Engineer: The binder covers a strand surface and its flanking loops on Pseudomonas aeruginosa large ribosomal subunit protein uL18.

The target is: MSVKKETRLRRARKARLKMRELETVRLCVYRSSQHIYAQVIAADGGKVLASASTLDKDLREGATGNIDAAKKVGQLVAERAKAAGVTQVAFDRSGFKYHGRVKALADAAREGGLEF

The starting 94-residue minibinder is: MSESEREAIEREIVMRVGYITYNVHLIKRDIDDPEAVRLYINRMYRNAKELRRMKAPRFELEDLIVEVKKVRDLQASRSEEHYRALEEIISLLQ

Analyst: Every structure and binding effect here is computed, not measured. Each variant is compared with the parent, the best design so far.

Engineer: What does D63T do? Binder Asp63, in helix 3, hydrogen-bonds to target Ser32 and the backbone of Ser33 and Gln34.

Analyst: Computed binding goes down sharply. Threonine hydrogen-bonds only to target Gln34, suggesting that this loop prefers a carboxylate.

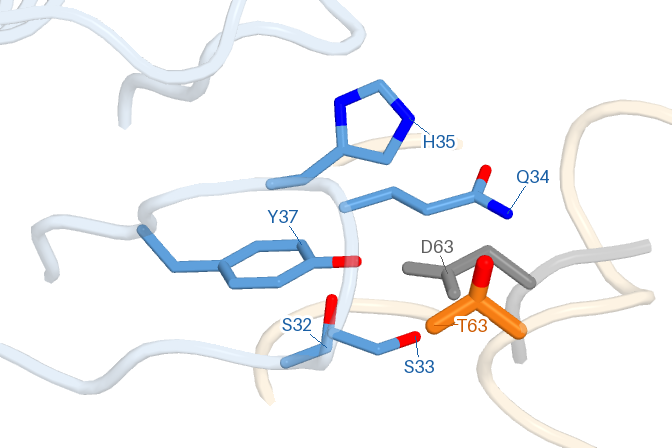
D63T beside target Ser32, Ser33 and Gln34, with the old side chain gray, the new one orange and target residues blue. Each close-up shows one of several predicted models, with close polar atoms joined by dashes; the discussion ignores those that don't recur across predictions.

Engineer: And D63N with T21M and Y40D? Binder Thr21, in helix 1, touches target Tyr30 and Tyr37; binder Tyr40 has no steady partner.

Analyst: Again computed binding goes far down. Met21 keeps both tyrosines, Asp40 stays unengaged, and Asn63 only grazes the loop. Losing Asp63 is a plausible cause, though not isolated here.

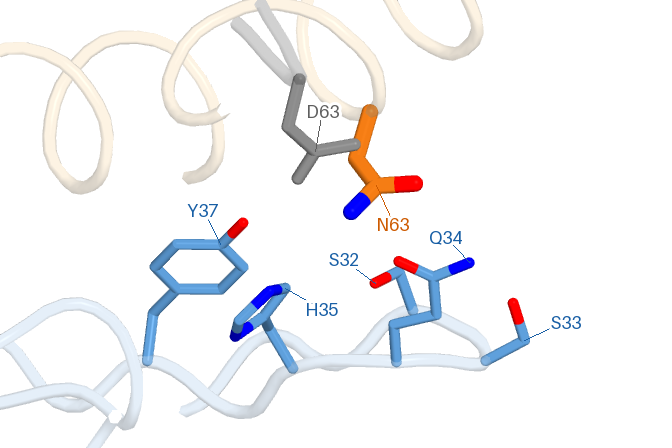
D63N beside target Ser32, Gln34, His35 and Tyr37.

Engineer: What about T21I, R29Q and A36L? Besides Thr21 on the tyrosines, that changes binder Arg29, near target Lys18, and binder Ala36, which lacks a contact.

Analyst: Computed binding goes up, and all three swaps carry forward. Ile21 lies against both tyrosines, while Gln29 and Leu36 make no steady contact. Better hydrophobic packing or less charge repulsion could be responsible.

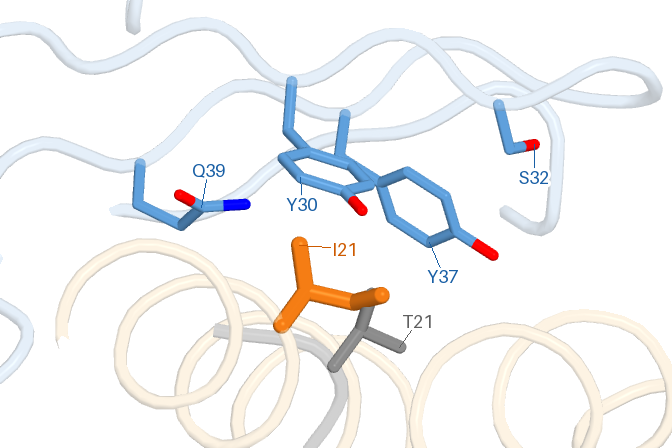
T21I beside target Tyr30 and Tyr37.

Engineer: How do Y22D and V24W fare? In helix 1, Tyr22 covers target Cys28 and Ile41 and hydrogen-bonds to Arg26; binder Val24 brushes target Tyr30.

Analyst: Computed binding goes down steeply, and the binder cannot be placed reliably. A charge on a nonpolar patch or crowding by tryptophan might explain it.

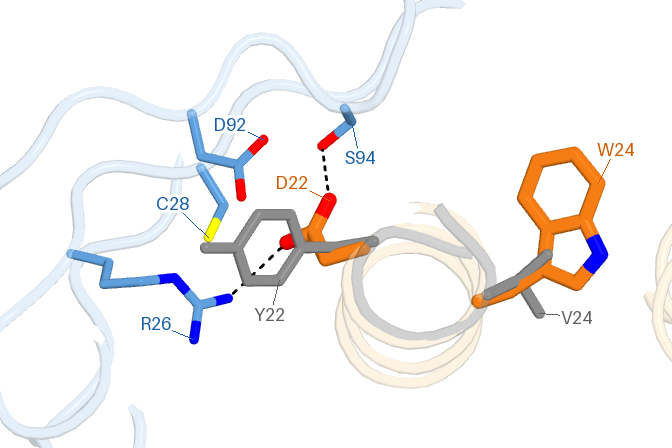
Y22D and V24W near target Arg26, Cys28, Asp92 and Ser94, with the old binder overlaid on the new pose.

Engineer: And Y83F, in helix 4, where the tyrosine has no lasting target contact?

Analyst: Computed binding holds level, so the parent stays. Phenylalanine is also away from the interface.

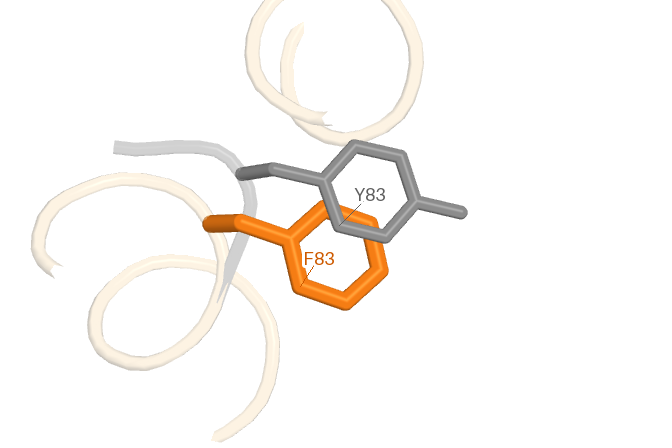
Y83F, with no target residue close enough to draw.

Engineer: Suppose Y83F comes with H25M. Binder His25, in helix 1, rests against target Tyr30 and Ser94.

Analyst: Computed binding goes up slightly, and both swaps join the parent. Met25 touches target Tyr30. Since Y83F alone is neutral, methionine probably supplies the gain, perhaps by fitting against the ring.

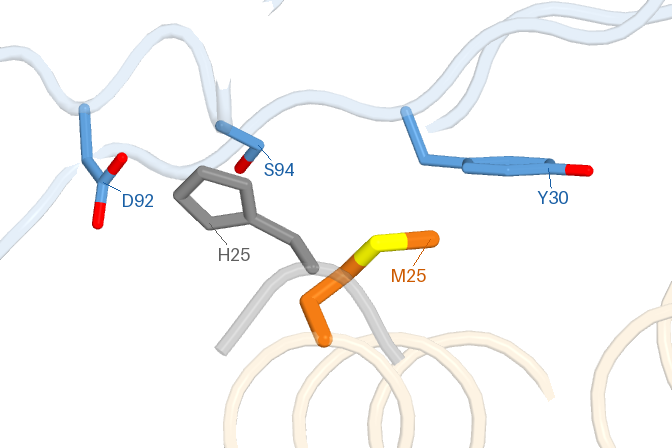
H25M beside target Tyr30, Asp92 and Ser94.

Engineer: What of K49V? That helix 2 lysine has no steady target partner.

Analyst: There is no real change in computed binding. Valine finds no partner either and is not kept.

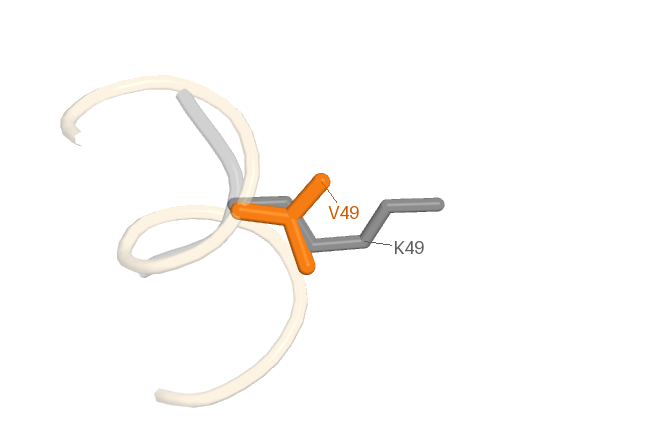
K49V, with no target residue within drawing range.

Engineer: And M15E, Y22W and P34L? Met15, in helix 1, touches target Val48, binder Tyr22 covers its patch, and binder Pro34 is unengaged.

Analyst: Computed binding stays about the same, and the parent stands. Glu15 still meets target Val48, and Leu34 skims target Arg10. Trp22 covers target Cys28, Ile41 and Gly45, so another aromatic seems acceptable there.

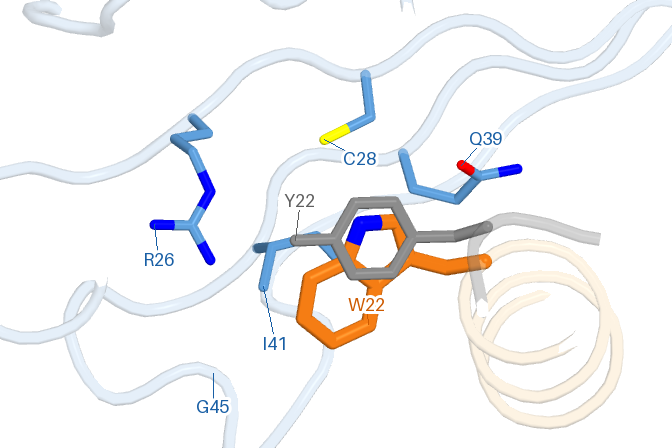
Y22W beside target Cys28, Ile41 and Gly45.

Engineer: Does M1P matter? The binder's first residue makes no stable target contact.

Analyst: Computed binding is essentially unchanged. Proline is equally unengaged and is left out.

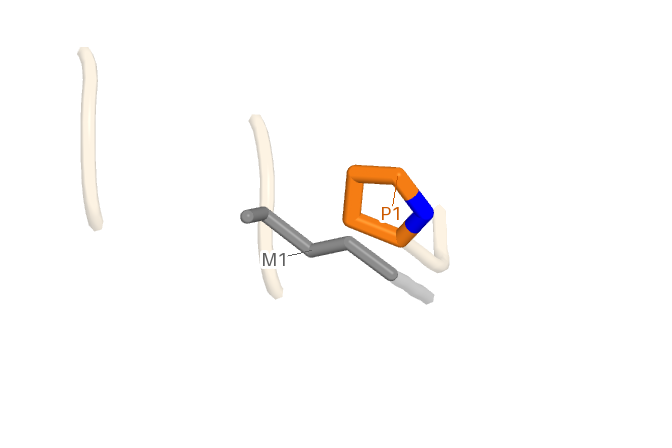
M1P, with the old binder overlaid on the new pose and no target residue near enough to draw.

Engineer: What about V14A, R43E and F59K? Val14 in helix 1 touches target Asp56, Arg43 in helix 2 hydrogen-bonds to target Gly45's backbone, and Phe59 in helix 3 leans on target Arg60.

Analyst: This set sends computed binding down. Ala14 makes a backbone hydrogen bond to target Ser51, Glu43 loses contact, and Lys59 sits against target Arg60. Repulsion there and reduced nonpolar bulk may both contribute.

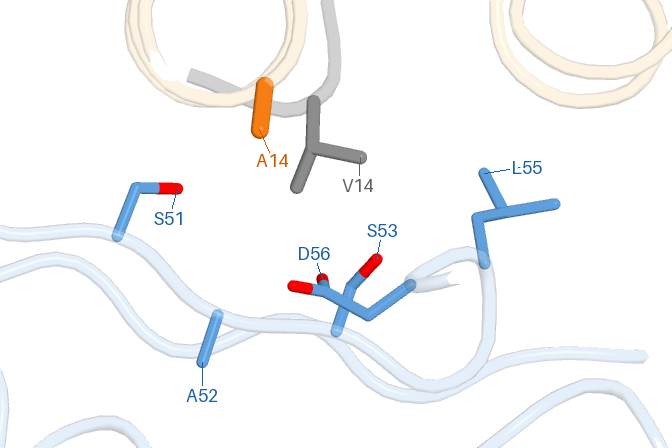
V14A beside target Ser51, Leu55 and Asp56.

Engineer: And E60F? Binder Glu60, in helix 3, only grazes target Leu55 and Arg60.

Analyst: Computed binding goes up, making this the parent. Phe60 touches the same pair just as lightly, so its own contacts don't explain the gain. Small shifts elsewhere may: binder Glu10 gains a salt bridge to target Arg60, binder Val17 meets target Leu55, and binder Gly18's backbone hydrogen-bonds to target Gln39.

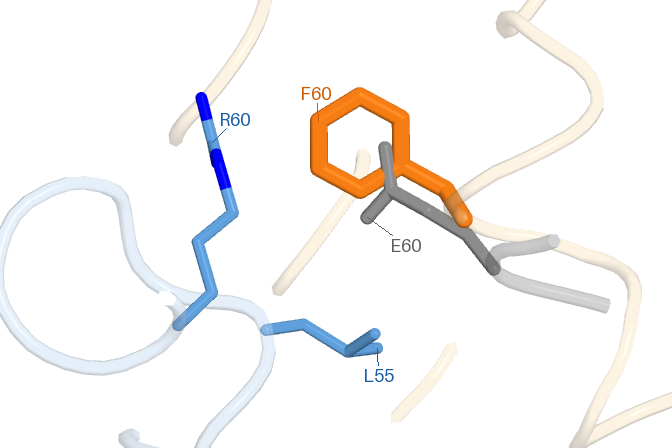
E60F beside target Leu55 and Arg60.

Engineer: How about R11D? Binder Arg11, in helix 1, lies against target Arg80.

Analyst: Computed binding hardly moves, and the swap is dropped. Asp11 sits near target Asp56, apparently trading one like-charge pairing for another.

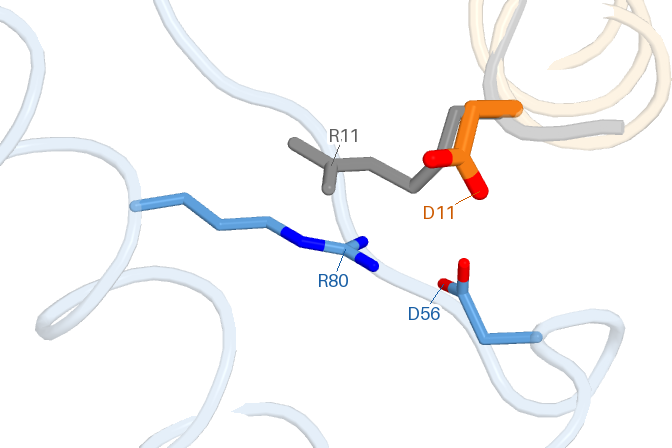
R11D with target Asp56 and Arg80.

Engineer: And V14N? In this parent, Val14 touches target Leu55.

Analyst: Computed binding is about level, so valine stays. Asn14 hydrogen-bonds to target Asp56, perhaps offsetting the lost contact with Leu55.

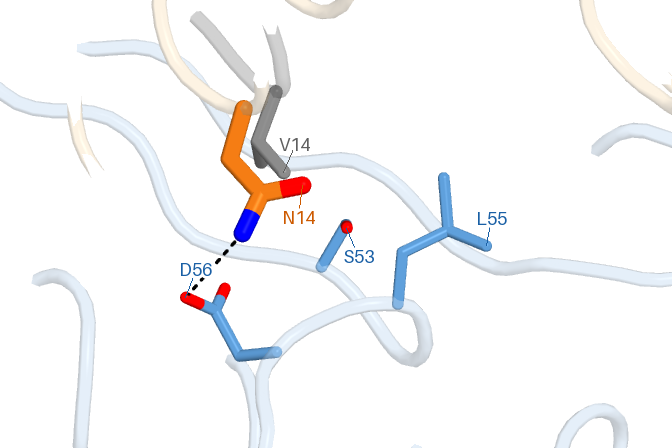
V14N beside target Ser53, Leu55 and Asp56.

Engineer: What do M15E, E35D and R43E do? Binder Met15 touches target Val48 and Ser51. In helix 2, Glu35 is unengaged and Arg43 brushes the target loop around Gly45.

Analyst: They leave computed binding much the same, and none is kept. Asp35 forms salt bridges with target Arg11 and Lys14, but Glu15 only skims target Ser51, Glu43 has no partner, and binder Tyr19 loses contacts. Gains and losses may cancel.

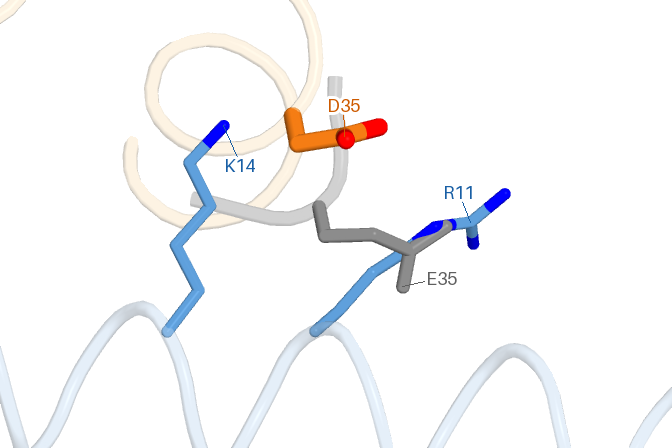
E35D beside target Arg11 and Lys14.

Engineer: Which design is best overall?

Analyst: The one carrying T21I, H25M, R29Q, A36L, E60F and Y83F. Its computed binding is far above the start's, with a confidently predicted interface.

Its sequence is: MSESEREAIEREIVMRVGYIIYNVMLIKQDIDDPELVRLYINRMYRNAKELRRMKAPRFFLEDLIVEVKKVRDLQASRSEEHFRALEEIISLLQ

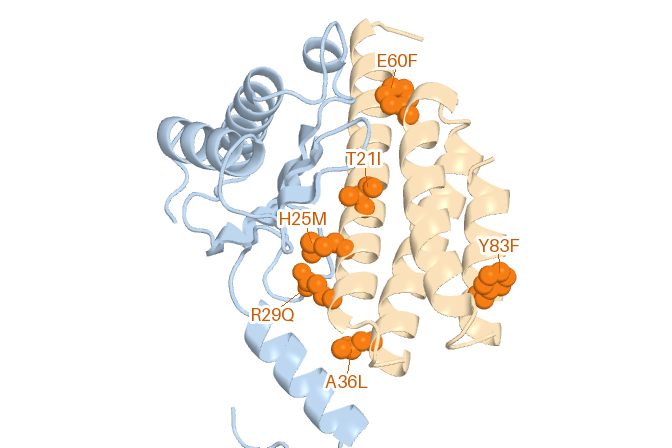
The final complex, with the target pale blue, the binder pale orange and side chains that differ from the start as orange spheres.

Engineer: So what does this target want from a binder?

Analyst: The predictions favor an interface carried by helices 1 and 3. On helix 1, that means an aromatic at position 22 over target Cys28 and Ile41, with binder Tyr19 alongside, and nonpolar side chains at 21 and 25 against target Tyr30, though Ile21 is never assessed alone. On helix 3, they favor aspartate at 63 for the target's Ser32 loop and phenylalanine at 60, with Phe59 retained, near target Leu55 and Arg60.

They argue against replacing binder Asp63 and, less certainly because the swaps come in groups, against aspartate at 22 or positive charges facing target Lys18 and Arg60. Swaps at binder positions 1, 49 and 83, away from the interface, make little predicted difference.